The target is an HTH hxlR-type domain-containing protein.

Target sequence: MIRRTYDGQLCTIARALEVVGERWTLLIIRDALLGVTRFEGFRSTLGVPRNVLTDRLNLLVANGVLERVVYSARPVRHEYLLTAKGRGLAPVIVTLMEWGDEYFTDEAHGPPRRIVHEGCGGQAVSQLVCVRCGSPLGPLDMTVIPLPAPGAESDNSHSG

Starting minibinder sequence: MKEILEEFKTPEELYEYLMDVYNDNYSEFDADFLKAMDELLDEIEEVAKKDIDKEEYRESAERIYEKFEELYDKLEKR

Predicted structure:
Amino acid sequence: MIRRTYDGQLCTIARALEVVGERWTLLIIRDALLGVTRFEGFRSTLGVPRNVLTDRLNLLVANGVLERVVYSARPVRHEYLLTAKGRGLAPVIVTLMEWGDEYFTDEAHGPPRRIVHEGCGGQAVSQLVCVRCGSPLGPLDMTVIPLPAPGAESDNSHSG
Amino acid sequence: MKEILEEFKTPEELYEYLMDVYNDNYSEFDADFLKAMDELLDEIEEVAKKDIDKEEYRESAERIYEKFEELYDKLEKR
């Protein structure tokens, strides 16, 4: 088994964790997906210290996950809105919630919310599928194949 | 006095304003200034929890805003 693609410092998961890997950050994204847009909304929901929340929101804005916008000019007040890049993290939040619900829920601490399909009212769940055949995929149905670096293709022609 | 209530009608509005100033200038503030601002924000938050009348709010808002202006003036002199 070769691990060089995932052992490198430039692996894209590691780069994603530079943006979302700090404590509180995925919870901020969760609340933003639920429609929270204002600093005090995030702070009161999460109970996070003001300086920590400021650092997290600034990082998310700097990386294009949130956009900071003025919604009132007198006095000046801001909202933090998810971008298309930020909304792309919704499957991550759903999957993490499902994992957490499986292993950390009991009768005293059951999940506070469910995700429902607006069309039919059914519960939403995450599922990996094969883009070619549509089959649902479990973790043992997948393998990782390293891809050549983009510049390597210009040096060698090959097909397979 | 009339002006403060026209700009910040509720404790929540004053809090949001000062919190935005805090956020906009966080990297430029030294640790003592940040601690003083955080204490001021705590004071506003406590005012917001109380069921106080408009005059009590006005008095608190004027006191808090004056402290903020004093802190901000010290920052600009550095």

All structures and binding outcomes described here are computed predictions, and none comes from an experiment.

The first candidate carries E16K, which reverses a charge on helix 2 of the binder. The starting design has no reliable placement on the target, so E16 has no assignable partner. Computationally, the candidate binds less favorably than the starting design, which remains the running best. It cannot be placed reliably either, and no contact explains the difference.

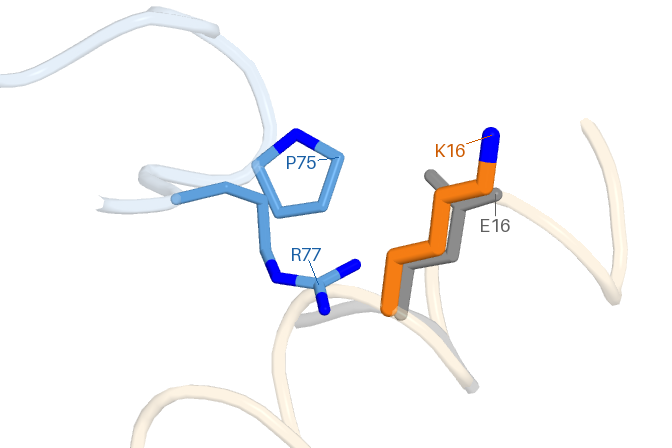
E16K near target P75 and R77, with the old binder overlaid on the new pose, the old side chain in gray, the new one in orange and target residues in blue. Each close-up shows one of several predicted models, with close polar atoms joined by dashes; the discussion ignores those that don't recur across predictions.

Y26F removes the hydroxyl from a helix 2 tyrosine, likewise without defined partners. One would expect this variant to bind more tightly than the running best, and it takes that place. The binder now adopts a defined pose, with F26 against target N51 and T54. A plain phenyl ring may be easier to bury here than one whose hydroxyl needs water or a hydrogen-bond partner.

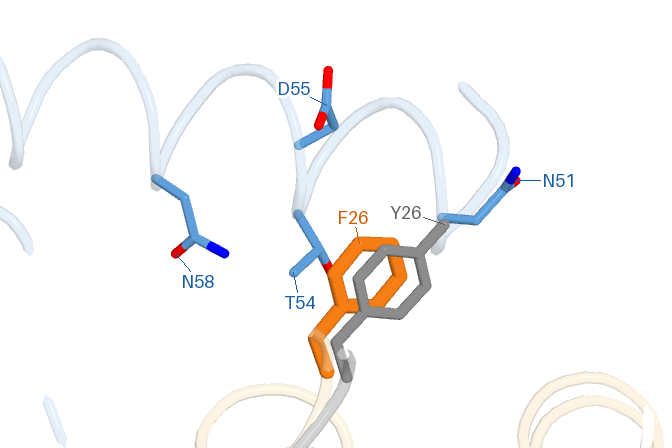
Y26F beside target N51, T54, D55 and N58.

On helix 3, L41F replaces a leucine that rests against target R50. In silico, the mutation should lower affinity, and it is dropped. The pose becomes uncertain, perhaps because the larger, rigid ring does not fit where leucine meets the arginine.

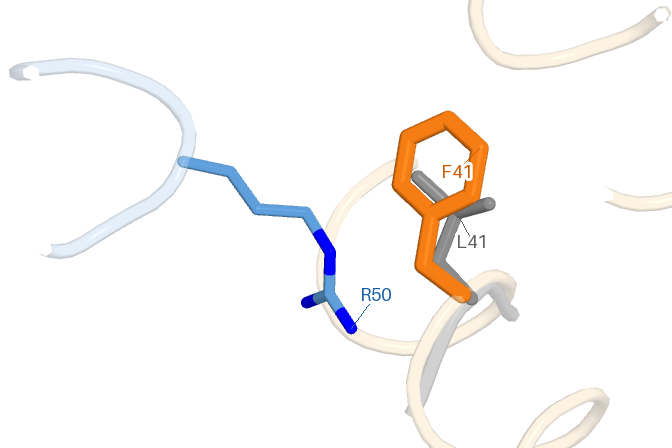
L41F beside target R50.

Y22M exchanges a helix 2 tyrosine, which lies against target R50 and N51, for methionine. The computed binding is far less favorable than that of the running best, so Y22 stays. No dependable pose remains, which suggests that a flexible chain cannot stand in for the broad face and polar tip of tyrosine.

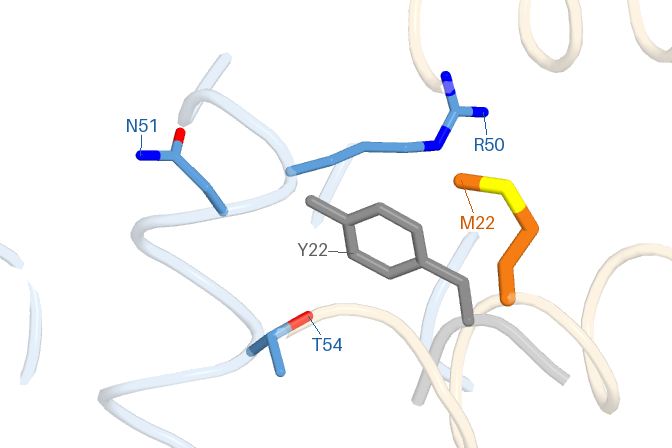
Y22M with target R50, N51 and T54.

D24H alters a helix 2 aspartate that forms a salt bridge with target R68. One would expect weaker binding than with the running best, and the mutation is set aside. The candidate has no well-defined placement. Histidine is mostly uncharged at neutral pH and probably cannot replace the attraction between carboxylate and arginine.

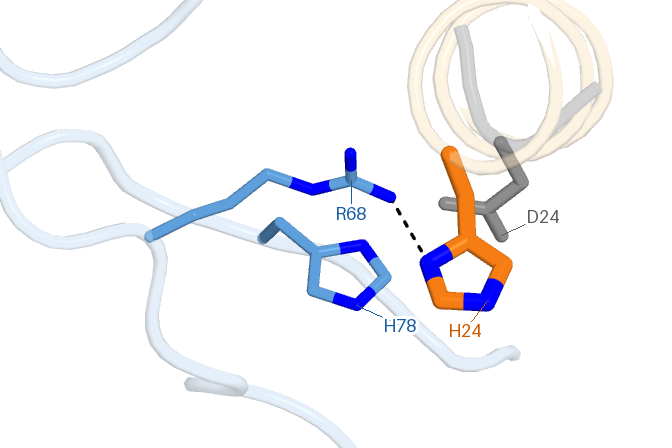
D24H with target R68 and H78.

One turn earlier on that helix, D20Y replaces an aspartate that only grazes target R68, V76, R77 and H78. In silico, the mutation should leave affinity about the same, and the running best keeps D20. The tyrosine settles against target V76 and H78, while binder E13 and N23 gain packing against target P75 and T54, respectively. The added packing may simply offset the loss of a negative charge near two arginines.

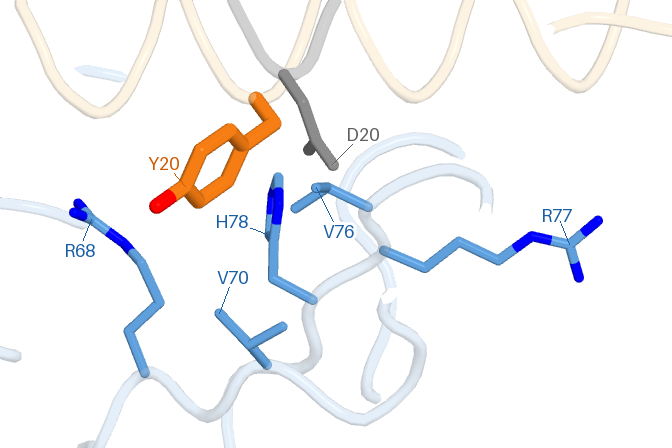
D20Y among target R68, V70, V76, R77 and H78.

L41D puts a short acid in place of the helix 3 leucine touching target R50. Computationally, this candidate binds far less favorably than the running best and is discarded. Although an acid might seem a natural partner for arginine, the pose is no longer defined. The leucine probably supplies nonpolar packing, against R50 or within the binder, that aspartate cannot.

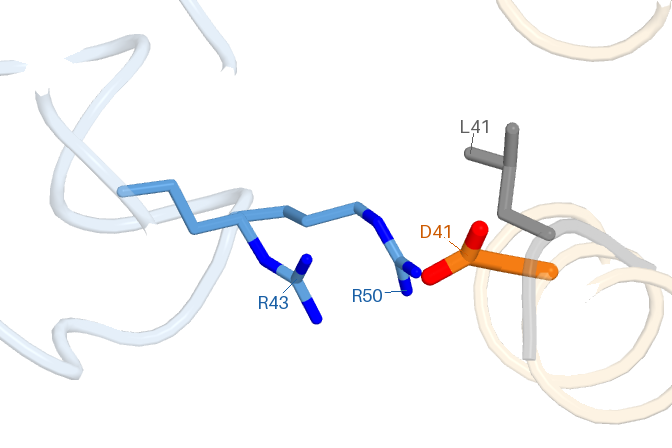
L41D overlaid on the earlier design's pose, near target R43 and R50.

E16A trims a helix 2 glutamate that both lies against target R77 and forms a salt bridge with it. One would expect the variant to bind more weakly than the running best, so it is not retained. Its placement is uncertain. Since alanine and lysine both fare worse than glutamate here, the negative charge appears to matter.

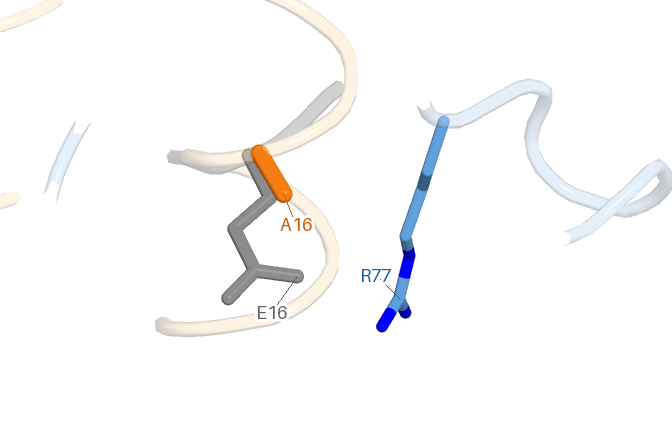
E16A beside target R77.

L41E replaces the leucine next to target R50 with glutamate, which reaches farther than aspartate and suits a helix better. In silico, the mutation should lower affinity sharply, and L41 is kept. Once more there is no reliable pose. Taken with the phenylalanine and aspartate variants, this suggests that the position needs a nonpolar side chain of moderate size.

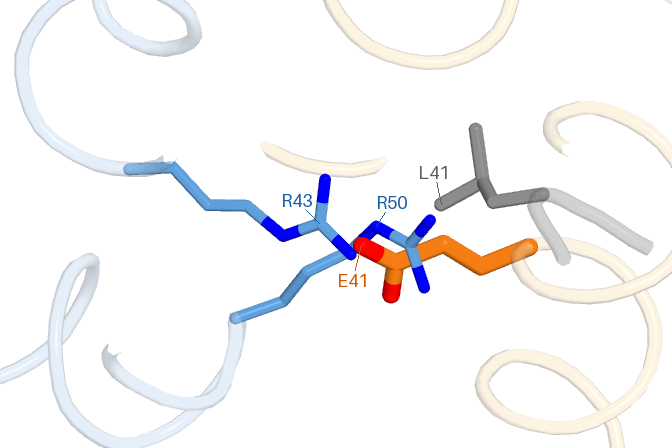
L41E overlaid on the earlier design's pose, near target R43 and R50.

N23I changes a helix 2 asparagine that touches target F39 and hydrogen-bonds to target T54. The computed binding is far more favorable, and this candidate becomes the running best. I23 lies against target F39 and R68. Elsewhere, binder D20 gains a salt bridge to target R68 and a hydrogen bond to target H78, while binder E16 loses its packing and salt bridge with target R77. A branched hydrocarbon probably complements the F39 ring better than an amide does, and the other changes suggest a shift in how the helix sits.

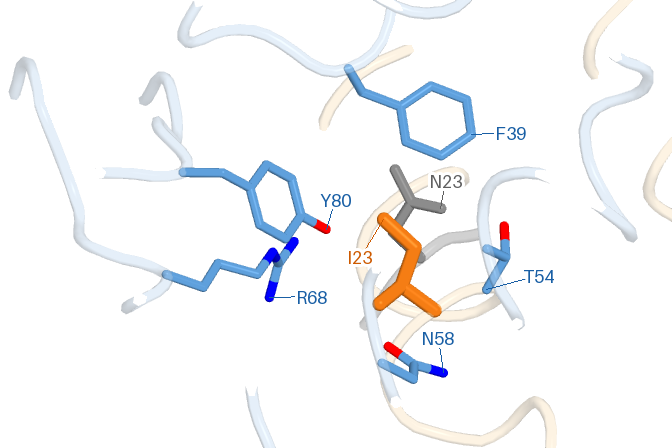
N23I among target F39, T54, N58, R68 and Y80.

D42N neutralizes a helix 3 aspartate that is salt-bridged to target R50. In silico, affinity should be essentially unaltered, and the running best retains D42. The asparagine hydrogen-bonds to the same arginine, so a polar contact of similar shape apparently suffices.

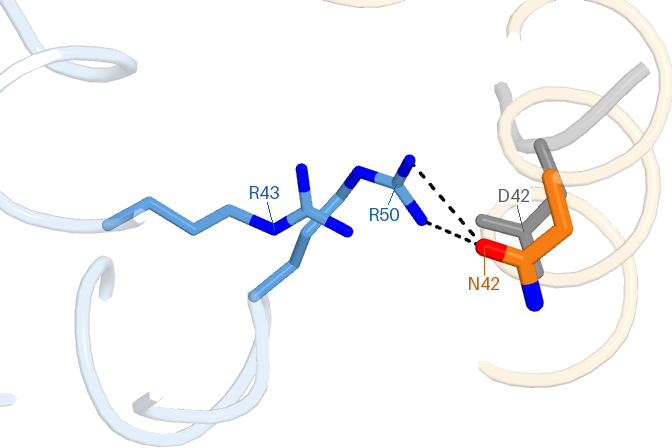
D42N with target R43 and R50.

M19L replaces a helix 2 methionine in contact with target F39 and R50. One would expect tighter binding than with the running best, and the mutation is carried forward. L19 keeps only the contact with F39, so the contacts alone do not explain the gain. Leucine is less flexible and may give up less freedom on settling against the ring.

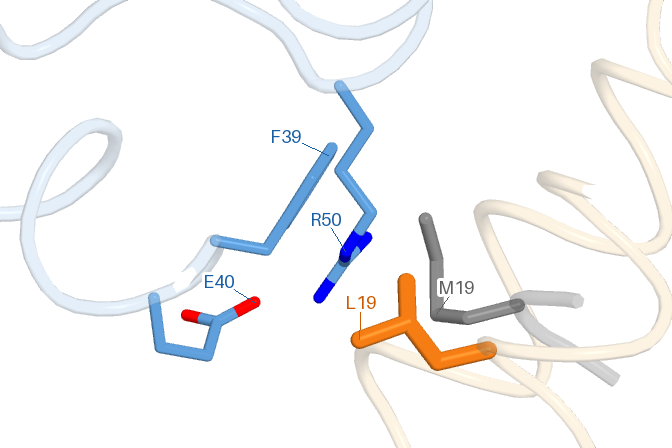
M19L with target F39, E40 and R50.

D42Y introduces a large aromatic residue on helix 3, where the aspartate pairs with target R50. Computationally, the candidate binds unfavorably compared with the running best and is dropped. The tyrosine makes only glancing contact with R50. Because asparagine is tolerated, the likely cost is the missing polar contact or the added bulk, more than the lost charge.

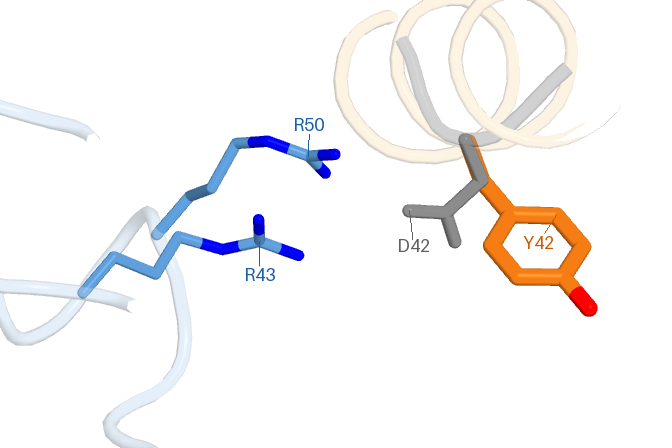
D42Y with target R43 and R50.

Y22D substitutes an acid for the helix 2 tyrosine, which at this stage lies against target R50 and N51 and hydrogen-bonds to the N51 backbone. One would expect far weaker binding than with the running best, so Y22 is preserved. The variant cannot be placed with confidence. As with methionine, the loss of the ring and its hydroxyl seems responsible, and a charge complementary to R50 does not make up for it.

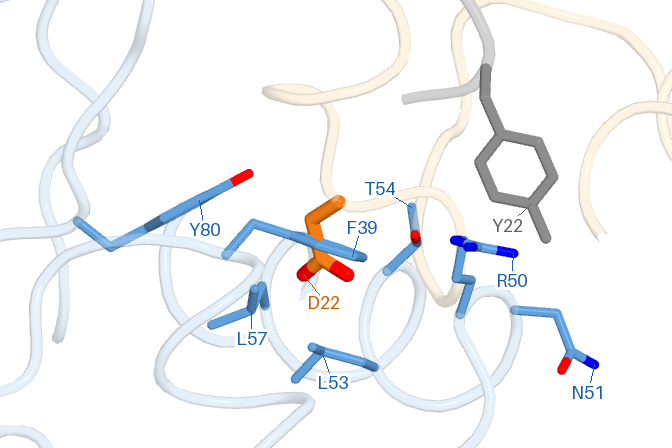
Y22D overlaid on the earlier design's pose, among target residues including F39, R50, N51 and T54.

The next candidate combines E12K, E13D and E16D on helix 2. Beforehand, binder E12 has no stable partner, E13 touches target P75, and E16 rests against target R77. In silico, the combination should raise affinity, and all three mutations enter the running best. D13 and D16 keep the earlier packing and each forms a salt bridge with R77, while binder Y17 gains contact with P75. K12 sits close to R77, a potentially repulsive arrangement. The shorter acids may present their carboxylates to the arginine more effectively, but no single mutation can be given the credit.

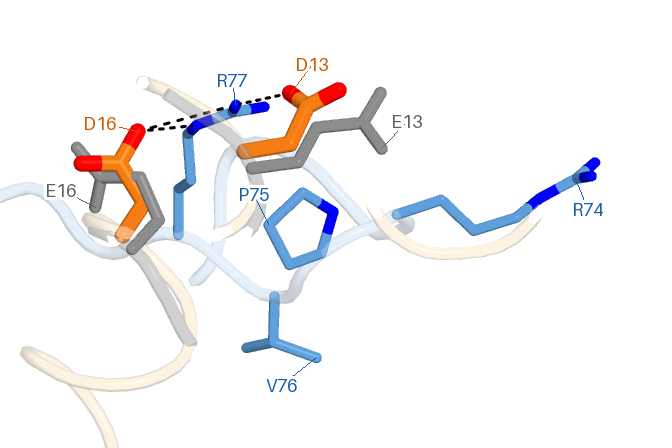
E16D and E13D beside target R74, P75, V76 and R77.

F26V shrinks the helix 2 phenylalanine that spans target N51, T54 and D55. Computationally, the candidate binds less favorably than the running best, and F26 stays. Of those three residues, valine reaches only T54, although binder Y22 gains packing against target N51. With tyrosine also faring worse here, the position seems to favor a broad ring without a polar tip.

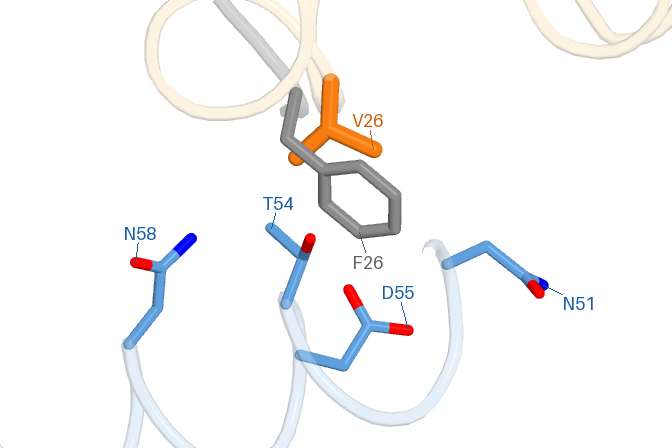
F26V beside target N51, T54, D55 and N58.

The best design overall carries E12K, E13D, E16D, M19L, N23I and Y26F. It has a confidently modelled interface and is predicted to bind far better than the starting design.

Final sequence: MKEILEEFKTPKDLYDYLLDVYIDNFSEFDADFLKAMDELLDEIEEVAKKDIDKEEYRESAERIYEKFEELYDKLEKR

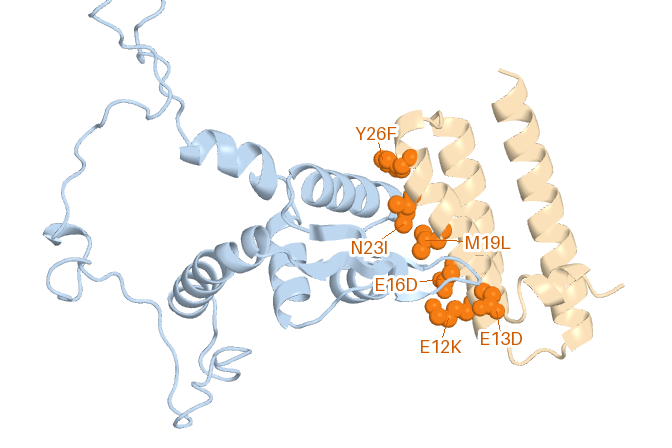
The final complex, with the target in pale blue, the binder in pale orange and side chains that differ from the start as orange spheres.

Against this target, the predictions favor a nonpolar center on binder helix 2, flanked by acids that meet the target's arginines. Branched aliphatic residues at binder positions 19 and 23 cover target F39, with isoleucine at 23 giving the largest predicted gain. Phenylalanine at 26 lies across target N51, T54 and D55, and tyrosine at 22 meets target R50 and the N51 backbone. Around this center, binder D20 and D24 pair with target R68, and binder D13 and D16 with target R77, although position 20 accepts tyrosine in a design that still has N23. On helix 3, the predictions favor leucine at 41 and a small polar residue, aspartate or asparagine, at 42, both facing target R50. Binder Y15, D38 and E45 also engage that arginine in the model, but no mutation tests them.

The predictions disfavor removing the acids at binder positions 16 and 24, giving up the rings at 22 and 26, and placing bulky aromatic residues at 41 or 42. Above all, they disfavor an acid at 22 or 41, where a nearby arginine does not appear to make charge a substitute for packing.